# Redesigning a nanobody against a STAS domain protein

The target is a STAS domain-containing protein from Sphingomonadaceae.

Target sequence: MMRKIVLPARCDRAAAEALLPEFQAALGAGPLSVDASETRQIGQAMLQLLLSARRTGDGATITPSPALLDAARLTGLENALFEGNTV

Starting nanobody, numbered sequentially along its chain: QVQLQESGGGLVQAGGSLRLSCAASGSISSIYMSGWYRQAPGKEREFVAAISRGGRTFYADSVKGRFTISRDNAKNTVYLQMNSLKPEDTAVYYCAVSLDRSRSYDYWGQGTQVTVSS

In silico complex, binder last:
């Protein structure tokens, strides 16, 4: 069963801190799906949390919004966030 | 208000090519980002490619080098050129647009089926 975490519209530092326990609980629980399609604002703390989710556990698939795409481009993180699973 | 119409889907053999079109009408001058997403039966919708108003392009790693997103401003149409198609590219392909920077996609097309046979 794939776990799913839905990101809120505003993903600032406080949102990243509030969601951290959910990401931690997903570790080792199978593949993670992160739905960011509704995210309108995203800060650096959330970007780092998403990178961590991609690199740890059973991996994560991220569904981006325009805001996430723009932020990933500006920070050079496109490949890290949207690359398929690495072993 | 923006209306989107996809076309260009169909059945193609592996290794073949298709070009999808997404024609936009209505209040199109406010479009910031246009994208393509796809969904296979029983799977989550996945990102394929996007192009911003300024012409910056974004691609999922699974399609880089094979797919090209482009825009014809005179026709208000976004294209997805899909080359070297594989059976795993089989899905319904949706176009979507965002009207504002920092917003989610506001409008979606109804989708066009792409089927790649081996």
């Amino acid at each position: 069963m794939m776990r799913k975490i839905v990101l809120p519209a505003r993903c600032d530092r406080a949102a990243a801190e509030a969601l951290l326990p959910e990401f931690q609980a997903a570790l080792g629980a199978g593949p993670l799906s992160v739905d960011a399609s509704e995210t309108r604002q995203i800060g650096q703390a959330m970007l780092q949390l998403l990178l961590s989710a991609r690199r740890t556990g059973d991996g994560a698939t991220i569904t981006p919004s325009p805001a996430l795409l723009d932020a990933a481009r500006l920070t050079g993180l496109e490949n890290a966030l949207f690359e398929g699973n690495t072993v | 208000q923006v209306q989107l119409q996809e076309s260009g889907g169909g059945l193609v053999q592996a290794g073949g090519s298709l070009r999808l079109s997404c024609a936009a009408s209505g209040s199109i001058s406010s479009i910031y980002m246009s994208g393509w997403y796809r969904q296979a039966p029983g799977k989550e919708r996945e990102f394929v490619a996007a192009i911003s108003r300024g012409g910056r392009t974004f691609y999922a790693d699974s399609v880089k080098g094979r797919f090209t997103i482009s825009r014809d401003n005179a026709k208000n149409t976004v294209y997805l050129q899909m080359n070297s198609l594989k059976p795993e590219d089989t899905a319904v392909y949706y176009c979507a647009v965002s009207l504002d920077r920092s917003r989610s996609y506001d409008y979606w097309g109804q989708g066009t089926q792409v089927t790649v046979s081996s």

All structures and outcomes below were computed, and none was measured in an experiment.

## Step 1: F58L + S102Y + Y105D

The nanobody's F58, in CDR2, lay against the target's L69, R73 and E78. In CDR3, S102 grazed target R40, while Y105 rested on target S65 and P66.

Predicted affinity fell, so the starting design remained the reference, the best design so far. The variant could not be placed reliably on the target. Losing two aromatic contacts may have hurt, but the three replacements could not be judged separately.

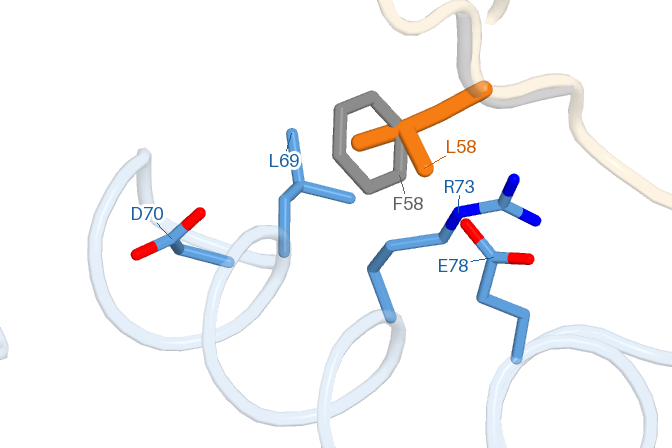
F58L overlaid on the earlier pose, with the old side chain in gray, the new one in orange and target L69, D70, R73 and E78 in blue. Throughout, dashed lines are the polar contacts of just the one model drawn; the description keeps to bonds found in a majority of the models.

## Step 2: M33F + Y59R + S102A

M33 in CDR1 touched the target's P66 and L69. Y59 in CDR2 had no steady partner, and S102 only brushed target R40.

This trio was predicted to strengthen binding greatly and became the reference. F33 kept both contacts and added target D70, while A102 just reached P66. R59 formed a salt bridge and a backbone-to-backbone hydrogen bond with target E83. Nearby, the nanobody's Y32 gained a hydrogen bond to target R73, and its F47 traded L69 for T63 and F82. The new charge pair was a plausible contributor, though this step could not apportion credit.

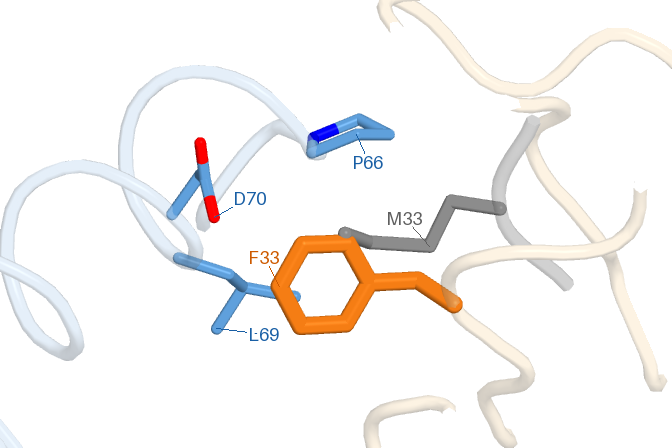
M33F beside target P66, L69 and D70.

## Step 3: A50K

A50, in CDR2, made only glancing contact with the target's L69.

With lysine there, predicted affinity dropped steeply and the model gave no trustworthy binding arrangement. A long, charged side chain probably fitted poorly so close to a hydrophobic leucine.

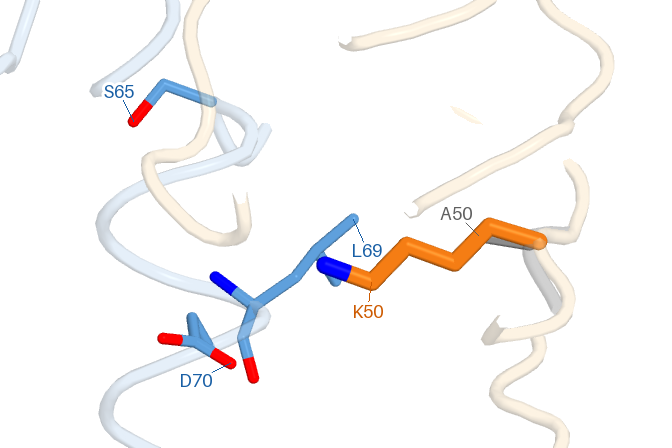
A50K overlaid on the earlier pose, near target S65, L69 and D70.

## Step 4: A102W

In CDR3, A102 sat just within reach of target P66.

The variant came out behind in the prediction. W102 merely skimmed target R40, and framework residue K64 picked up target N85. The large ring found little to bind, but the contacts did not explain the decline.

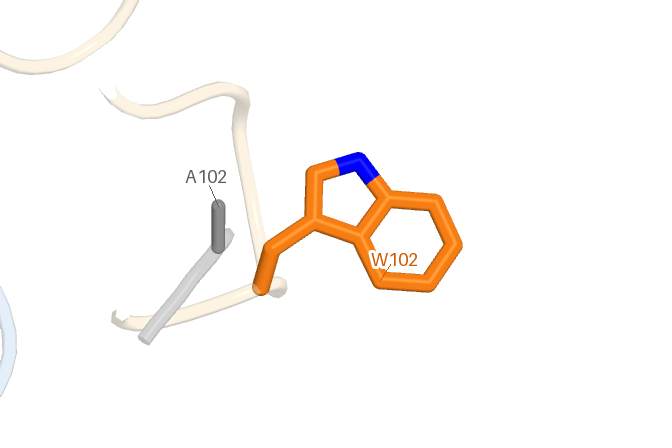
A102W, with no target residue close enough to be drawn.

## Step 5: R103L

R103 in CDR3 lay against target R40 and A67 and made hydrogen bonds to the backbone of both.

Leucine was expected to reduce affinity sharply, and the complex could no longer be modelled with confidence. Its side chain cannot donate hydrogen bonds, and its branched shape may also have suited this polar spot badly.

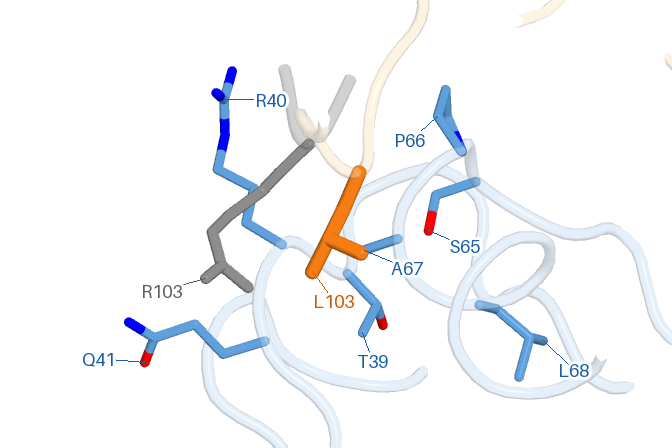
R103L overlaid on the earlier pose, near target residues including R40, P66 and A67.

## Step 6: S52R

The small S52 of CDR2 lightly touched the target's R73.

Predicted affinity fell a long way, with no dependable pose for the variant. The likely trouble was a bulky positive side chain placed next to another arginine.

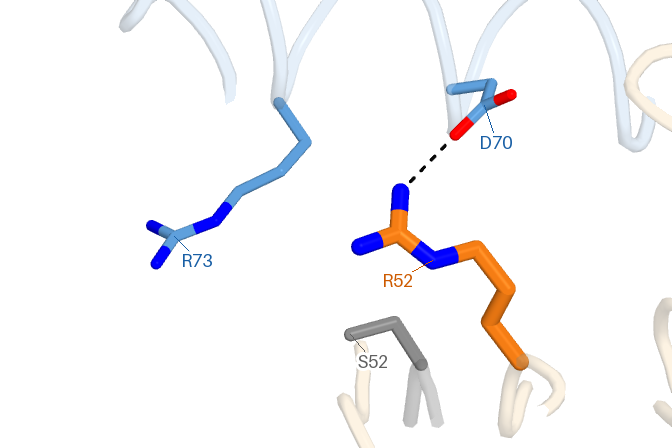
S52R near target D70 and R73.

## Step 7: Y105S

In the reference, the ring of Y105 rested on target P66.

Serine was predicted to weaken binding severely, and the nanobody's placement became uncertain. Aromatic faces often stack well against proline, and serine probably left that surface uncovered.

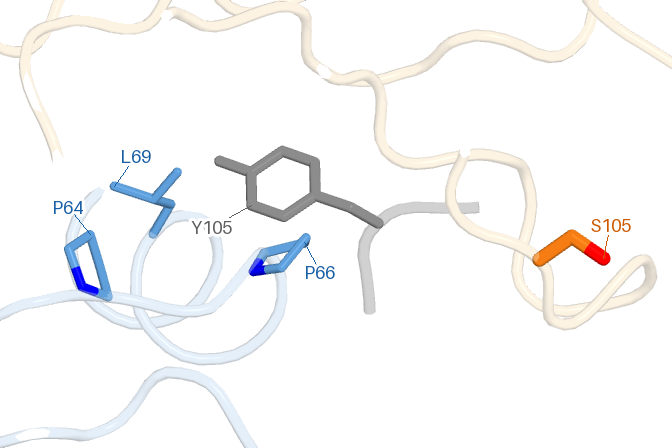
Y105S overlaid on the earlier pose, near target P64, P66 and L69.

## Step 8: R59Q

R59 held the target's E83 through a salt bridge and a backbone hydrogen bond.

Glutamine came out behind in the prediction. Q59 had no lasting target contact, and the nanobody's F47 lost touch with target F82. Since glutamine is long and polar but neutral, the positive charge probably mattered, supporting a role for R59 in step 2.

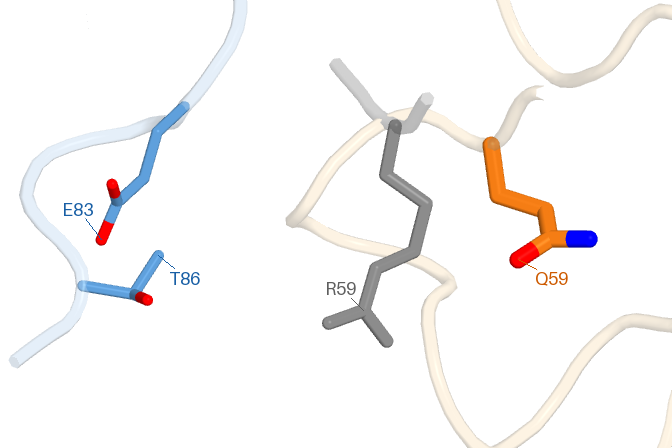
R59Q near target E83 and T86.

## Step 9: F33M

F33 contacted the target's P66, L69 and D70, and this replacement restored the original methionine.

Predicted affinity was essentially unchanged, so the reference kept F33. The pose shifted, with M33 lying along target P64, S65, P66 and L69. The nanobody's Y32 gained contacts with L69 and R73, but hydrogen bonds to target D70 and P64 and a salt bridge to target K4 disappeared. Either hydrophobic side chain seemed workable, suggesting that M33F was not the main source of the gain in step 2.

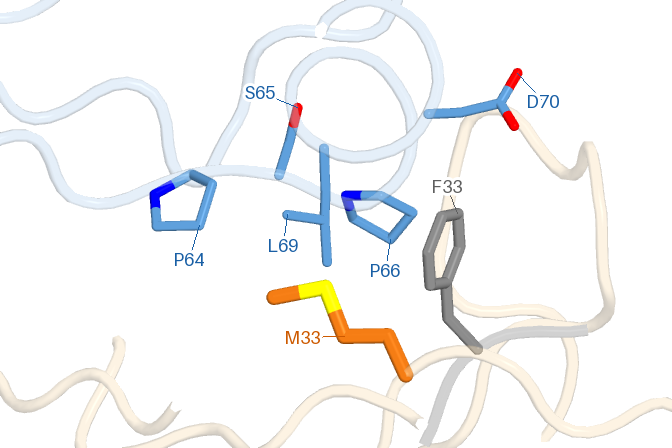
F33M beside target P64, S65, P66, L69 and D70.

## Step 10: Y105W

Y105 still had the target's P66 as its only partner.

Tryptophan was expected to enhance affinity, and this variant became the reference. W105 covered both P66 and L69 of the target, although the nanobody's F47 lost its contact with T63. The broader ring system probably buried more of this hydrophobic patch.

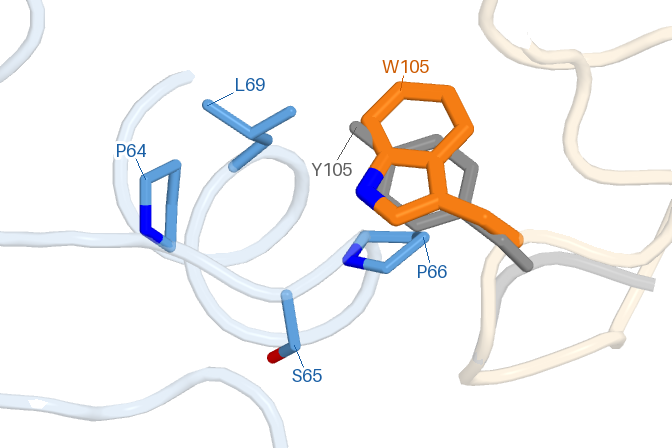
Y105W beside target P64, S65, P66 and L69.

## Step 11: R56T

R56 in CDR2 lay alongside target R73 and formed a salt bridge with target E78.

The prediction put the variant level with the reference, which stayed in place. T56 touched both residues without the salt bridge. Arginine's attraction to E78 may have been offset by repulsion from R73, leaving little to lose.

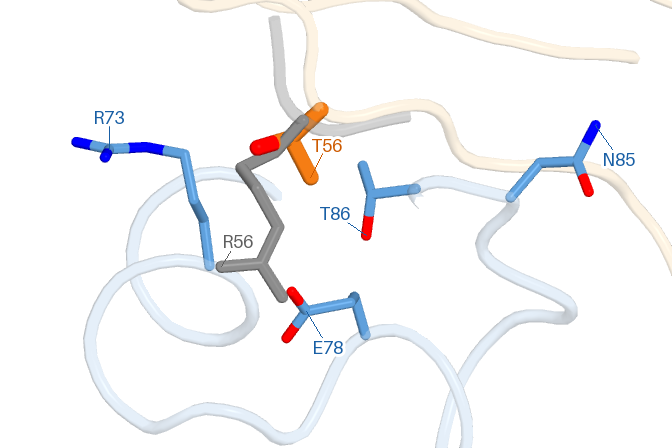
R56T near target R73, E78, N85 and T86.

## Step 12: G54D

G54, in CDR2, had no side chain and no consistent contact with the target.

Predicted affinity rose, and G54D was carried into the reference. D54 formed a salt bridge with target R73, while a hydrogen bond from the nanobody's S104 to target R40 was lost. The new charge pair likely explained the gain, mirroring step 6, where a positive residue near R73 fared poorly.

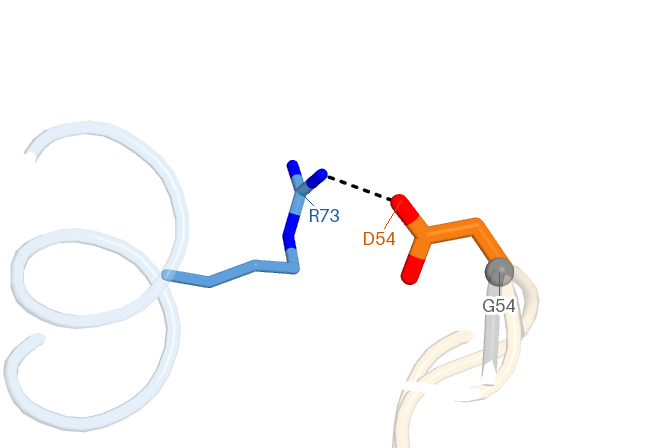
G54D beside target R73.

## Step 13: W105I

W105 spanned the target's P66 and L69.

Isoleucine came out far behind in the prediction, with no reliable binding geometry. Hydrophobicity alone was apparently not enough. Taken with the serine and tyrosine results, this pointed to a need for a broad, flat ring.

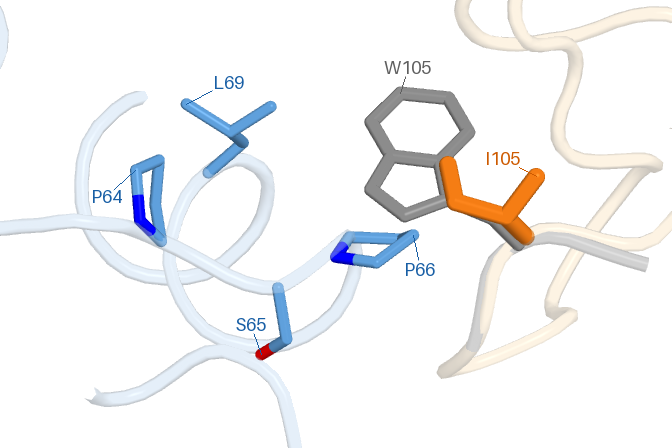
W105I near target P64, S65, P66 and L69.

## Step 14: F33R + A50G + R56G

In the reference, F33 touched target L69 and D70, and A50 grazed L69. R56 lay against target R73 and paired with E78.

Together, the replacements were predicted to weaken binding drastically, and the model could not settle on a pose. A charge beside L69 or extra flexibility from two glycines could have been responsible, but neither was tested alone.

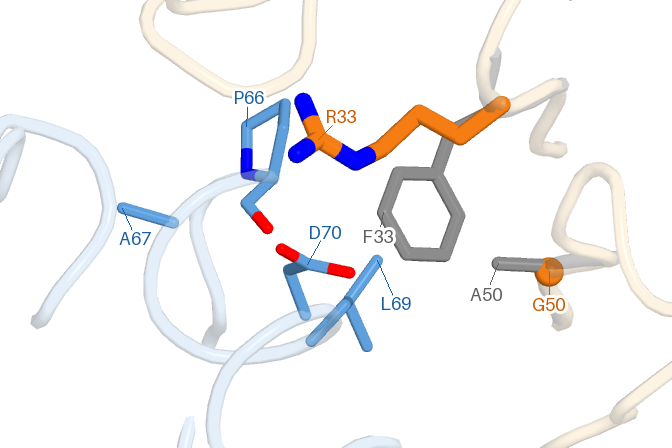
F33R and A50G overlaid on the earlier pose, near target P66, A67, L69 and D70.

## Step 15: R56T

This replacement returned with D54 now present. R56 still touched target R73 and bridged to E78.

Once again, predicted affinity held steady, and the reference retained arginine. T56 contacted both target residues, reinforcing the impression that this salt bridge was dispensable.

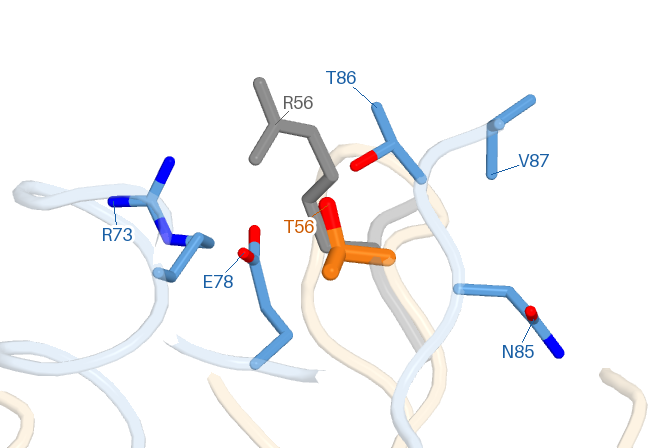
R56T near target R73, E78, N85, T86 and V87.

## Step 16: R103G

R103 rested against target R40 and A67, with a hydrogen bond to the R40 backbone.

Glycine was expected to reduce affinity, so it was not kept. G103 made only faint contact with target T39, R40, P66 and A67. Both replacements tried here removed arginine's hydrogen-bonding group, a probable shared cost. Leucine's larger penalty may have reflected an awkward fit as well.

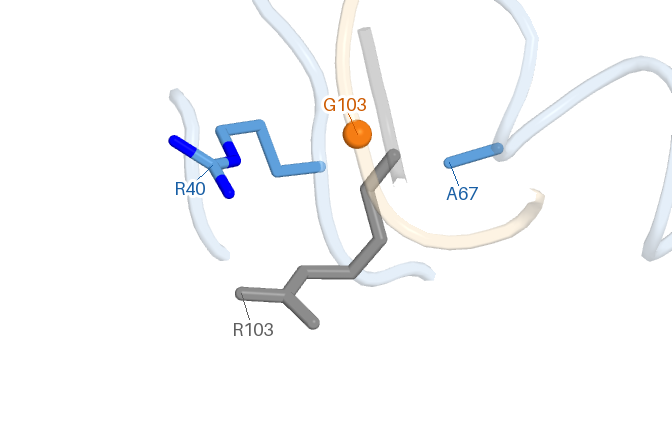
R103G near target R40 and A67.

## The final design and what the target wants

The best design came from step 12 and carried M33F + G54D + Y59R + S102A + Y105W. It finished far ahead of the start in predicted affinity, with a confidently modelled interface.

Final sequence: QVQLQESGGGLVQAGGSLRLSCAASGSISSIYFSGWYRQAPGKEREFVAAISRDGRTFRADSVKGRFTISRDNAKNTVYLQMNSLKPEDTAVYYCAVSLDRARSWDYWGQGTQVTVSS

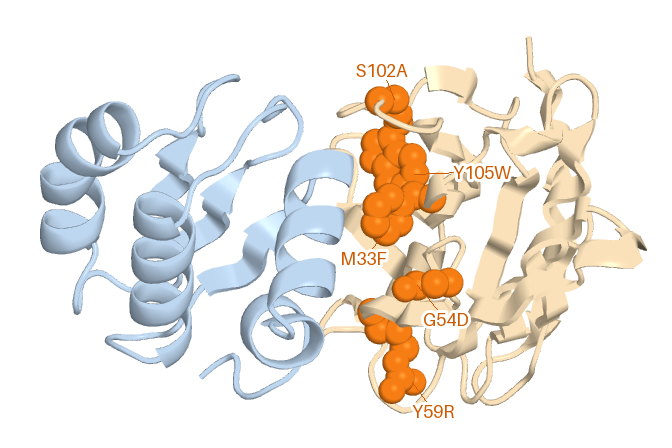
The final complex, with the target in pale blue, the nanobody in pale orange and side chains that differ from the start as orange spheres.

The predictions favor hydrophobic cover over the target's P66 and L69. That means a large aromatic at nanobody position 105, with tryptophan the best tried, and phenylalanine or methionine at 33. The nanobody's F58 also lay against L69, while its Y32 and Y37 supplied hydrogen bonds, though none of these three was changed alone.

Around that patch, the predictions favor matched polar partners: aspartate at 54 for target R73, arginine at 59 for target E83, and arginine at 103 for the backbone of target R40. Position 56 accepted threonine as readily as arginine. They argue against long positive side chains at 50 and 52, tryptophan at 102, a neutral glutamine at 59, leucine or glycine at 103, and giving up the ring at 105.